# A nanobody against the chaperone NapD

The binder covers a patch of NapD where a helix lies beside the edge of a β-sheet. The helix offers a mix of aliphatic and polar side chains, while the edge strand exposes backbone groups available for hydrogen bonding. All structures and binding effects here are computational predictions, with no experimental measurements behind them.

Target, from Aliamphritea (possibly one domain of the protein): MNAQQDDSYHDDKDLHIASLVVMSHPDHLQQVQETIFSIPGTEIPNSTPEGKLVVVLEADDQAQLLDRIDHIQGADHILSASLVYHHIA

Starting nanobody (VHH, 125 residues): DVQLVESGGGLVQPGGSLRLSCAASGRTFSENTMGWFRQAPGKEREFVVAIYADGKTFDAVSLEGRFTISRDNAKNTVYLQINSLRPEDTAVYYCASLRGGRGSSNFLDGEYDYWGQGTLVTVSS

The two are predicted to dock like this:
Amino acid sequence: MNAQQDDSYHDDKDLHIASLVVMSHPDHLQQVQETIFSIPGTEIPNSTPEGKLVVVLEADDQAQLLDRIDHIQGADHILSASLVYHHIA
Amino acid sequence: DVQLVESGGGLVQPGGSLRLSCAASGRTFSENTMGWFRQAPGKEREFVVAIYADGKTFDAVSLEGRFTISRDNAKNTVYLQINSLRPEDTAVYYCASLRGGRGSSNFLDGEYDYWGQGTLVTVSS
């Protein structure tokens, strides 16, 4: 096997993904969304006026994914978080 | 460095409730993320719920909010309140401690530094 220029050894297959349900204070929903959006690899596919957000996170390795979850968990106005799904290579 | 001892397991009927305790020895308990995991016979160990040093919690949606974690830093103790018990909740329940720092590795059992020996919960019909 020759790996001279080979990105094909599956860097893409090592993506680490998690999905969370985040409960936030509804009076600060926009601030919470902006905080989450600032985190690399995050998306908010769904939110409600009552302060519930679905957050999807992707990262290149386990440590990055976990740090990004920690960033969300530690953010102001977040009341709770729940793990929906994860895939860790 | 740190020893964790779970207690409170036993035989309960479906629909019942149970409170598990995890007594920690050693220092820096108040700075650690504490977690509960469980392992049913023949299954892999799975994440239940964790509590960060600041008191925020992180659980698994599949458990439908029936598992509530709390901590008492003065007593170096973590609790797991289990409500609406079902036969599928039968498992050995483990307390685990993640030494501070990153704070976010709470759902992966391989990231926890210290583990208790477990306490058995049996839910029978």
């Amino acid at each position: 096997m020759n790996a001279q220029q080979d990105d094909s050894y599956h860097d893409d297959k090592d993506l680490h993904i998690a999905s969370l349900v985040v409960m936030s204070h509804p009076d600060h929903l926009q601030q919470v969304q902006e905080t989450i959006f600032s985190i690399p690899g995050t998306e908010i596919p769904n939110s409600t006026p009552e302060g519930k957000l679905v957050v999807v996170l992707e990262a290149d390795d386990q440590a990055q994914l976990l740090d990004r979850i920690d960033h969300i968990q530690g953010a102001d106005h977040i009341l709770s978080a729940s793990l929906v799904y994860h895939h860790i290579a | 460095d740190v020893q964790l001892v779970e207690s409170g397991g036993g035989l309960v009927q479906p629909g019942g409730s149970l409170r598990l305790s995890c007594a920690a020895s050693g220092r820096t308990f108040s700075e650690n993320t504490m977690g509960w995991f469980r392992q049913a016979p023949g299954k892999e160990r799975e994440f239940v719920v964790a509590i960060y040093a600041d008191g925020k919690t992180f659980d698994a949606v599949s458990l439908e909010g029936r598992f509530t974690i709390s901590r008492d830093n003065a007593k170096n103790t973590v609790y797991l309140q289990i409500n609406s018990l079902r036969p599928e909740d039968t498992a050995v329940y483990y307390c685990a401690s993640l030494r501070g720092g990153r704070g976010s590795s709470n759902f992966l059992d391989g990231e926890y530094d210290y583990w208790g020996q477990g306490t058995l919960v049996t839910v029978s019909s």

Numbering is sequential along each chain and follows no antibody scheme. Each design changes the binder and is compared with the reference, the best design up to that point. In the starting reference, CDR2 and framework Val61 meet the target strand around Ala81 to Val84, while CDR3 reaches the helix around Leu66.

## p.Leu108Phe

With p.Leu108Phe in CDR3, the design ranks about the same, and the reference stays. Leucine touches target Gln62, Leu66 and Ile88; the larger ring keeps Gln62 and Leu66 but exchanges Ile88 for Leu65 and His86. Hydrogen bonds elsewhere are both gained and lost, so the differences may cancel.

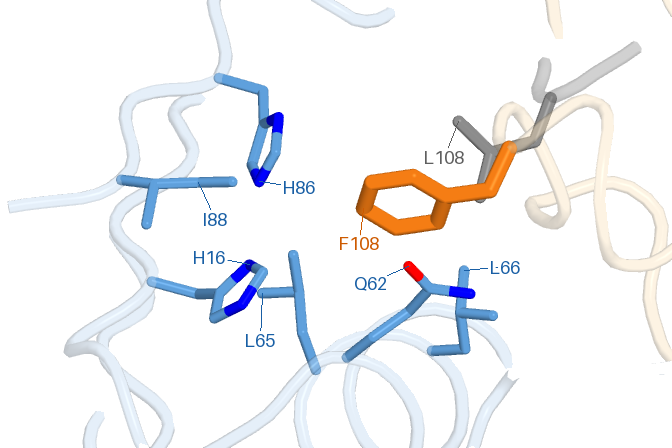
The p.Leu108Phe change near target Gln62, Leu65, Leu66, His86 and Ile88, with the old side chain gray, the new one orange and target residues blue. In every panel, a dashed line is a polar contact in that particular model; the text goes by what most predictions agree on, which may be fewer bonds.

## p.Phe58Leu/p.Gly103Asn

The pair p.Phe58Leu/p.Gly103Asn ranks far worse and is dropped. In the reference, CDR2 Phe58 lies between helix and sheet against target Leu20, Ile69, Ala81, Ser82 and Leu83, while CDR3 Gly103 only grazes target Asp70. The variant cannot be placed reliably. Leucine may fill the groove poorly, but the two effects cannot be separated.

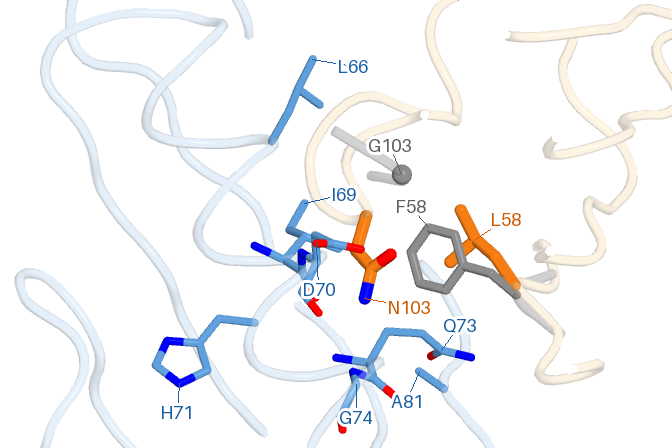
The p.Phe58Leu/p.Gly103Asn variant on the reference pose, near target Ile69, Asp70, Gln73 and Ala81.

## p.Phe58Leu/p.Glu111Gly

Combining p.Phe58Leu/p.Glu111Gly is predicted to diminish binding sharply, so neither change is kept. Besides losing the ring, the binder gives up a CDR3 glutamate that hydrogen-bonds to target Gln62 and leans on Leu66. The binding mode is again uncertain. The shared leucine is a suspect, though it is never tested alone.

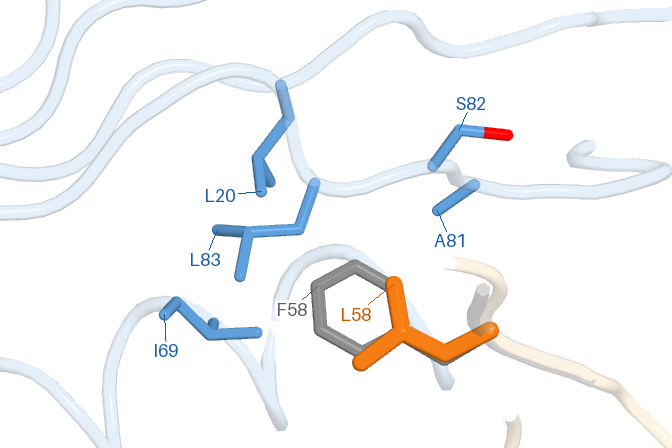
The p.Phe58Leu change on the reference pose, among target Leu20, Ile69, Ala81, Ser82 and Leu83.

## p.Glu111Ala

Alone, p.Glu111Ala ranks worse and is set aside. Alanine cannot reproduce the hydrogen bond to target Gln62, and no dependable pose emerges. In this reference, the glutamate probably helps hold CDR3 against the helix.

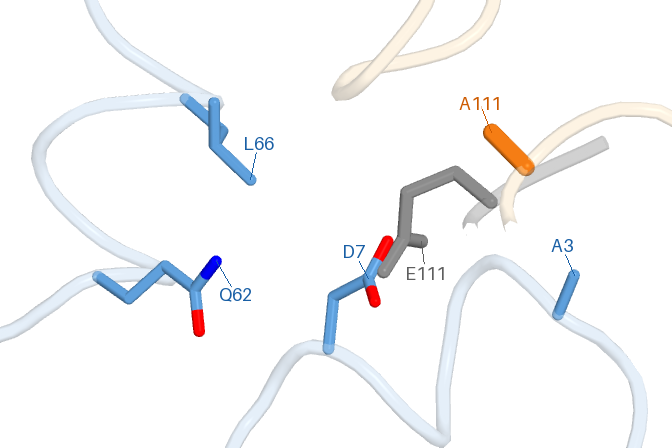
The p.Glu111Ala change with target Gln62 and Leu66.

## p.Asp59Leu

A large drop in predicted binding follows p.Asp59Leu, and the reference stands. CDR2 Asp59 pairs its backbone with target Ala81 and Leu83, as neighbouring β-strands do, and also hydrogen-bonds to Ser82. Leucine has no polar side-chain group to offer the serine, which may explain why the model finds no convincing placement.

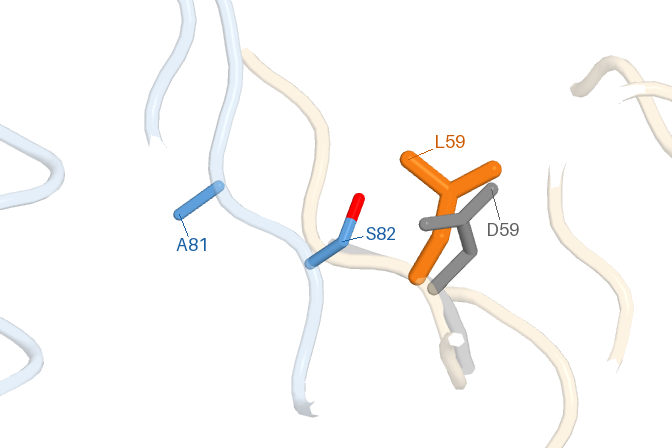
The p.Asp59Leu change beside target Ala81 and Ser82.

## p.Tyr52Asn/p.Ser104Gly

The design with p.Tyr52Asn/p.Ser104Gly ranks better and becomes the reference. In CDR2, Tyr52 rests against target Gln73, whereas asparagine hydrogen-bonds to it. In CDR3, Ser104 only brushes the helix, whereas glycine makes a backbone hydrogen bond to target Asp70.

Binder Gly103 now also bonds to Asp70, and binder Asn106 to Gln73, while some contacts with target Gln62 and Leu66 fade. CDR3 appears to settle against the polar part of the helix, though neither change can take sole credit.

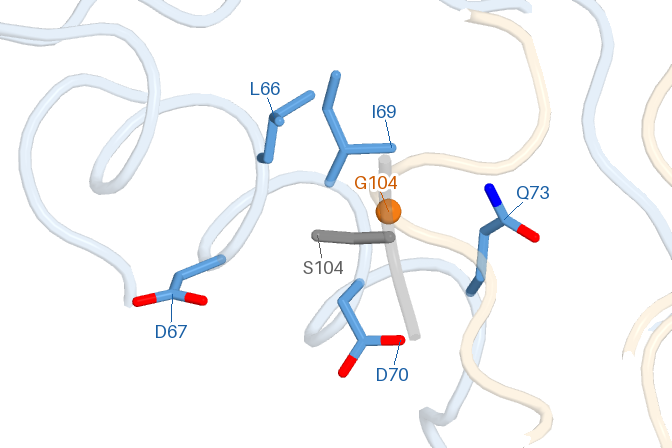
The p.Ser104Gly change near target Leu66, Asp67, Ile69, Asp70 and Gln73.

## p.Phe107Leu

With p.Phe107Leu, the design ranks far worse and is not retained. CDR3 Phe107 spans target Leu66, Ile69, Leu83, His86 and Ile88, bridging helix and sheet. The leucine variant has no trustworthy pose, suggesting that this largely hydrophobic surface needs the breadth of a ring.

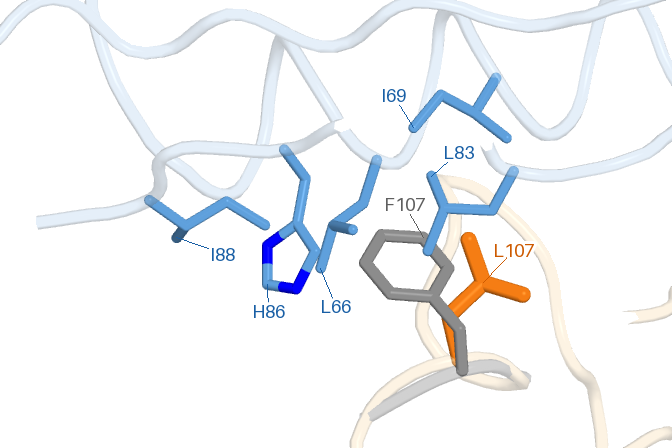
The p.Phe107Leu change on the reference pose, among target Leu66, Ile69, Leu83, His86 and Ile88.

## p.Asn106Glu

The change p.Asn106Glu is predicted to diminish binding greatly and is discarded. CDR3 Asn106 hydrogen-bonds to target Gln73, while the glutamate variant's position is unresolved. Glutamate is longer, cannot donate a side-chain hydrogen bond and brings negative charge toward a helix carrying Asp70; any of these could matter.

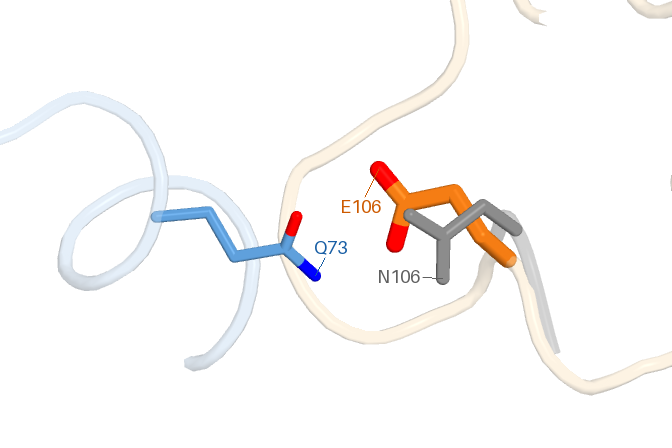
The p.Asn106Glu change on the reference pose, beside target Gln73.

## p.Phe58Tyr

Introducing p.Phe58Tyr ranks far worse, leaving the reference in place. Binder Phe58 now sits against target Leu20, Gln73, Ala81, Ser82 and Leu83. Tyrosine adds only a hydroxyl, yet the complex can no longer be modelled with confidence. The site may lack room or a bonding partner for that group.

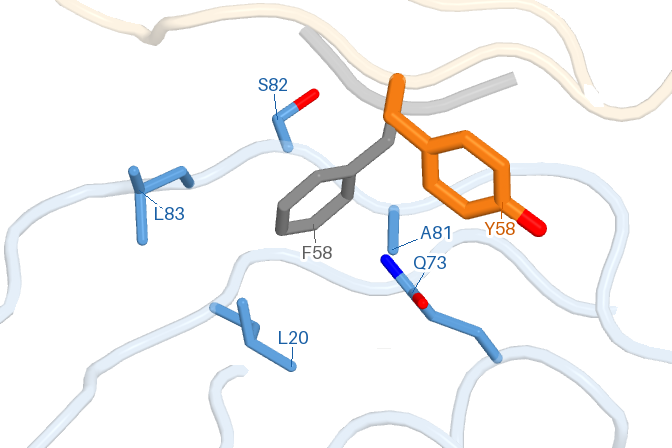
The p.Phe58Tyr change among target Leu20, Gln73, Ala81, Ser82 and Leu83.

## p.Gly104Leu/p.Glu111Ser

Together, p.Gly104Leu/p.Glu111Ser rank worse and are not carried forward. Leu104 keeps the backbone bond to target Asp70 and adds side-chain contact there. Position 111 has no lasting contact with either side chain. Despite new nonpolar contacts elsewhere, binder Asn52, Lys56 and Thr57 lose hydrogen bonds to target Gln73, Ala75 and Ala81, respectively. A loosened CDR2 may account for the decline.

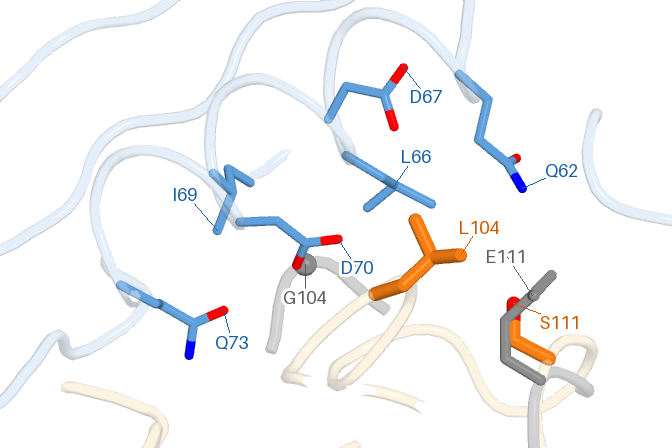
The p.Gly104Leu/p.Glu111Ser changes near target Gln62, Leu66, Asp70 and Gln73.

## p.Asp59Arg

Predicted binding falls steeply with p.Asp59Arg, so aspartate stays. The backbone pairing with target Ala81 and Leu83 survives, but arginine merely lies against Ser82 without hydrogen-bonding to it. Strand pairing alone therefore seems insufficient, and the side chain's length or charge probably matters too.

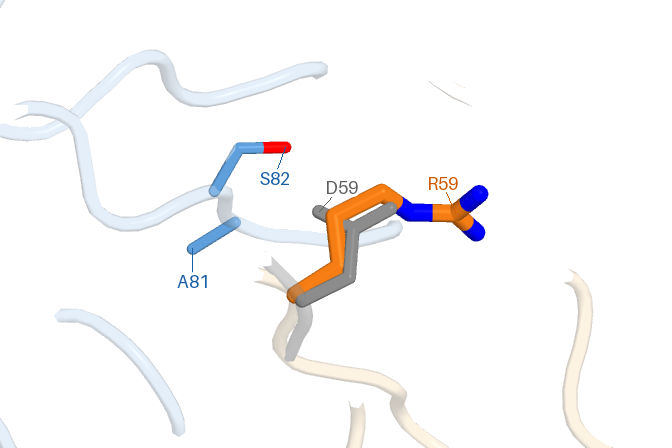
The p.Asp59Arg change beside target Ala81 and Ser82.

## p.Phe58Lys/p.Arg102Met

The p.Phe58Lys/p.Arg102Met design ranks far worse and is abandoned. Lysine replaces the ring in a largely nonpolar groove with a flexible, charged chain. Methionine cannot form the salt bridge that CDR3 Arg102 makes with target Asp70. With no reliable pose, either change could be responsible.

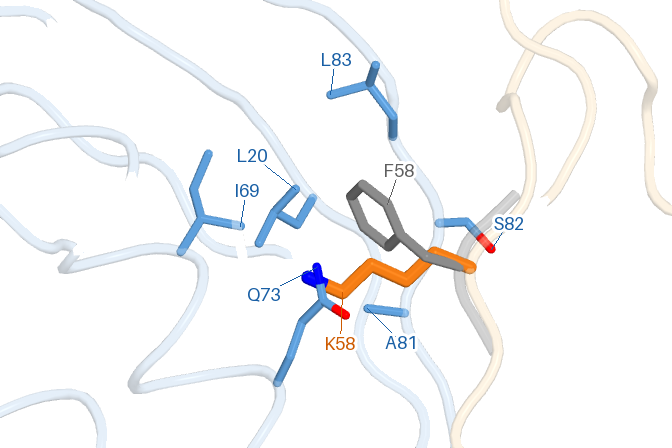
The p.Phe58Lys change on the reference pose, near target Leu20, Ile69, Gln73, Ala81 and Leu83.

## p.Gly101Lys/p.Leu108Phe

The combination p.Gly101Lys/p.Leu108Phe is predicted to boost binding and becomes the reference. CDR3 position 101 makes no persistent target contact before or after. Leu108 touches only target Leu66, while phenylalanine also reaches Ile69 and His86.

The neighbouring rings rearrange: binder Phe107 gains target Leu20 and Gln73, as binder Phe58 leaves Leu20 and Ser82. Binder Asn106 adds a backbone bond to Gln73, and Asn52 loses its bond there. Since Phe108 made no difference in the starting design, the gain may depend on Lys101, the intervening changes, or both.

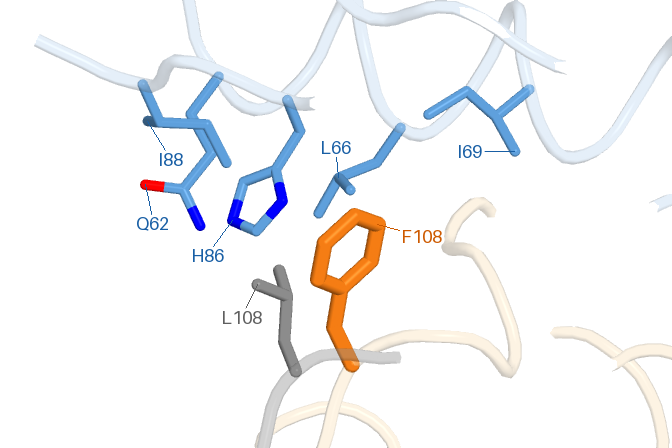
The p.Leu108Phe change near target Gln62, Leu66, Ile69, His86 and Ile88.

## p.Gly104Leu/p.Phe107Met

With p.Gly104Leu/p.Phe107Met, the ranking is far worse and the reference holds. Gly104 only skims target Leu66 and Asp70, but Phe107 now nestles among Leu20, Ile69, Gln73, Ala81, Ser82 and Leu83. The variant's placement is uncertain. Losing the ring is a plausible cause, as with leucine earlier, although added bulk at 104 may contribute.

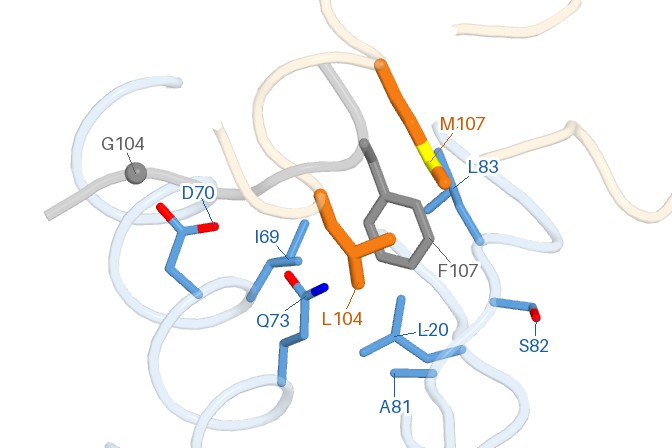
The p.Gly104Leu/p.Phe107Met changes near target Leu20, Ile69, Asp70, Gln73 and Leu83.

## p.Glu111Ala

In this background, p.Glu111Ala ranks better and is adopted into the reference. The glutamate no longer bonds to target Gln62 and only grazes Leu66; alanine makes no stable contact. Binder Phe108 loses touch with target Ile69, so the contacts do not explain the gain. The change that hurt earlier probably costs less now that the glutamate's hydrogen bond is already gone.

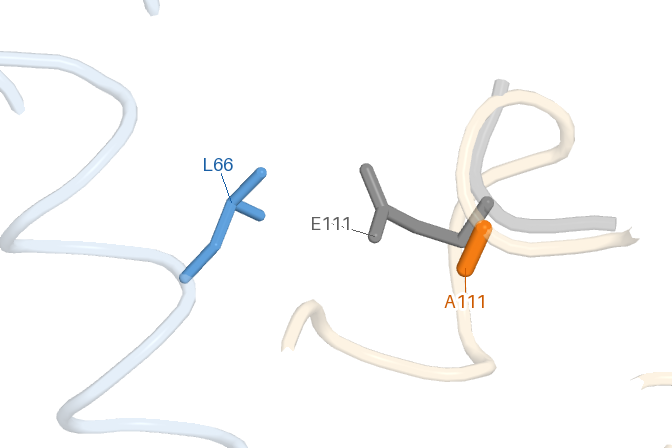
The p.Glu111Ala change near target Leu66.

## p.Phe58Gln/p.Gly104Ala

The pair p.Phe58Gln/p.Gly104Ala is predicted to diminish binding markedly and is not kept. Phe58 by now touches only target Gln73 and Ala81, and Gly104 sits at the fringe of Leu66 and Asp70. Even so, the variant yields no credible pose. The ring may also support the binder's own loops, or position 104 may need glycine's flexibility.

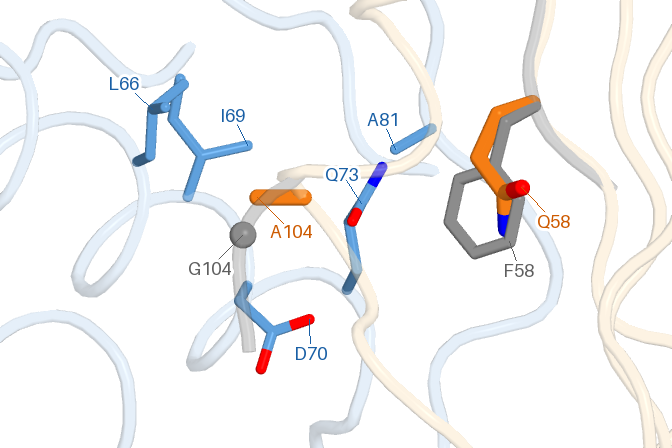
The p.Phe58Gln/p.Gly104Ala variant on the reference pose, near target Leu66, Ile69, Asp70, Gln73 and Ala81.

## p.Asp59Glu/p.Phe108Tyr

The design carrying p.Asp59Glu/p.Phe108Tyr ranks far worse and is dropped. Glu59 preserves both the strand pairing and the bond to target Ser82. Tyr108 keeps target Leu66 and His86 and gains a hydrogen bond to the histidine, but loses phenylalanine's contacts with Leu83 and Ile88. Reduced hydrophobic burial may contribute, as may a poorer fit of the longer acid.

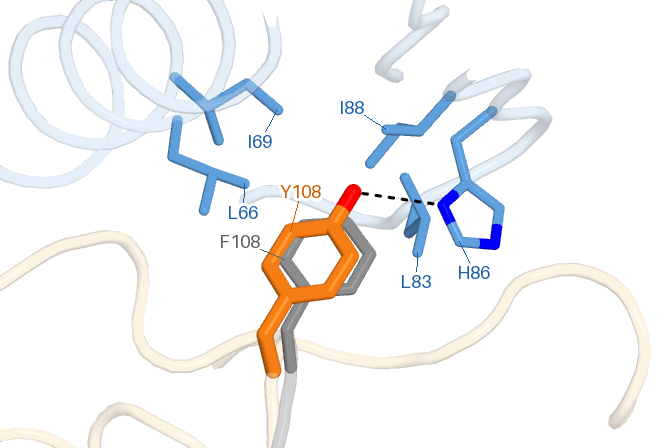
The p.Phe108Tyr change among target Leu66, Ile69, Leu83, His86 and Ile88.

## p.Asp59Glu/p.Asn106Ser

Predicted binding is greatly diminished by p.Asp59Glu/p.Asn106Ser, and the reference is unchanged. Both original residues make hydrogen bonds, Asp59 to the target strand and Asn106 to target Gln73. One side chain grows and the other shrinks, which could misalign those bonds, but the pose is too uncertain to tell.

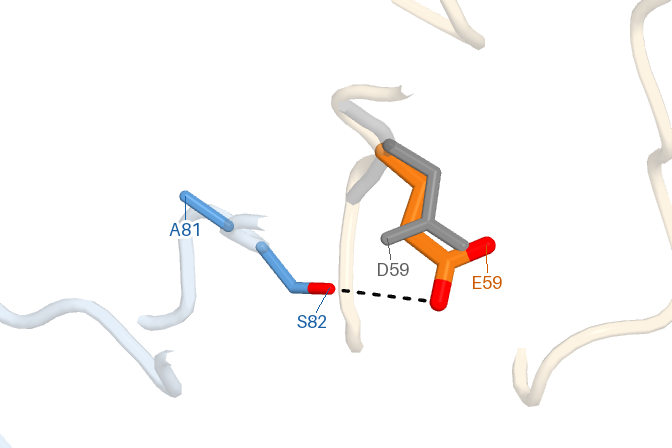
The p.Asp59Glu change beside target Ala81 and Ser82.

## The final design

The best design carries p.Tyr52Asn/p.Gly101Lys/p.Ser104Gly/p.Leu108Phe/p.Glu111Ala. It ranks far better than the start, and its interface is predicted with confidence.

Final sequence: DVQLVESGGGLVQPGGSLRLSCAASGRTFSENTMGWFRQAPGKEREFVVAINADGKTFDAVSLEGRFTISRDNAKNTVYLQINSLRPEDTAVYYCASLRGKRGGSNFFDGAYDYWGQGTLVTVSS

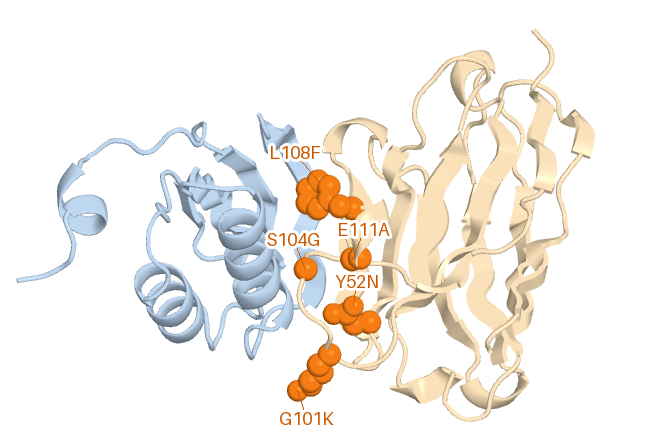
The final complex, with the target pale blue, the binder pale orange and side chains that differ from the start as orange spheres.

## What NapD wants from a binder

The predictions favor strand pairing beside an aromatic cluster. Binder Thr57, Asp59 and Val61 pair their backbones with target Leu79, Ala81 and Leu83. At 59, the short aspartate facing target Ser82 is preferred: leucine and arginine fare badly, as do both designs with glutamate.

Phenylalanine is favored at binder positions 58, 107 and 108. Phe58 meets target Gln73 and Ala81, Phe107 fills the groove around Leu20, Ile69 and Leu83, and Phe108 covers Leu66, Leu83, His86 and Ile88. Along the helix, the predictions favor the neutral amide of Asn106 against target Gln73 and, less certainly, glycine at 104. Alanine at 111 is favored only in the later background, where glutamate no longer bonds to target Gln62.

The clearest things to avoid are a hydroxyl on ring 58, a smaller aliphatic side chain at 107, glutamate at 106, and a hydrophobic or long basic residue at 59.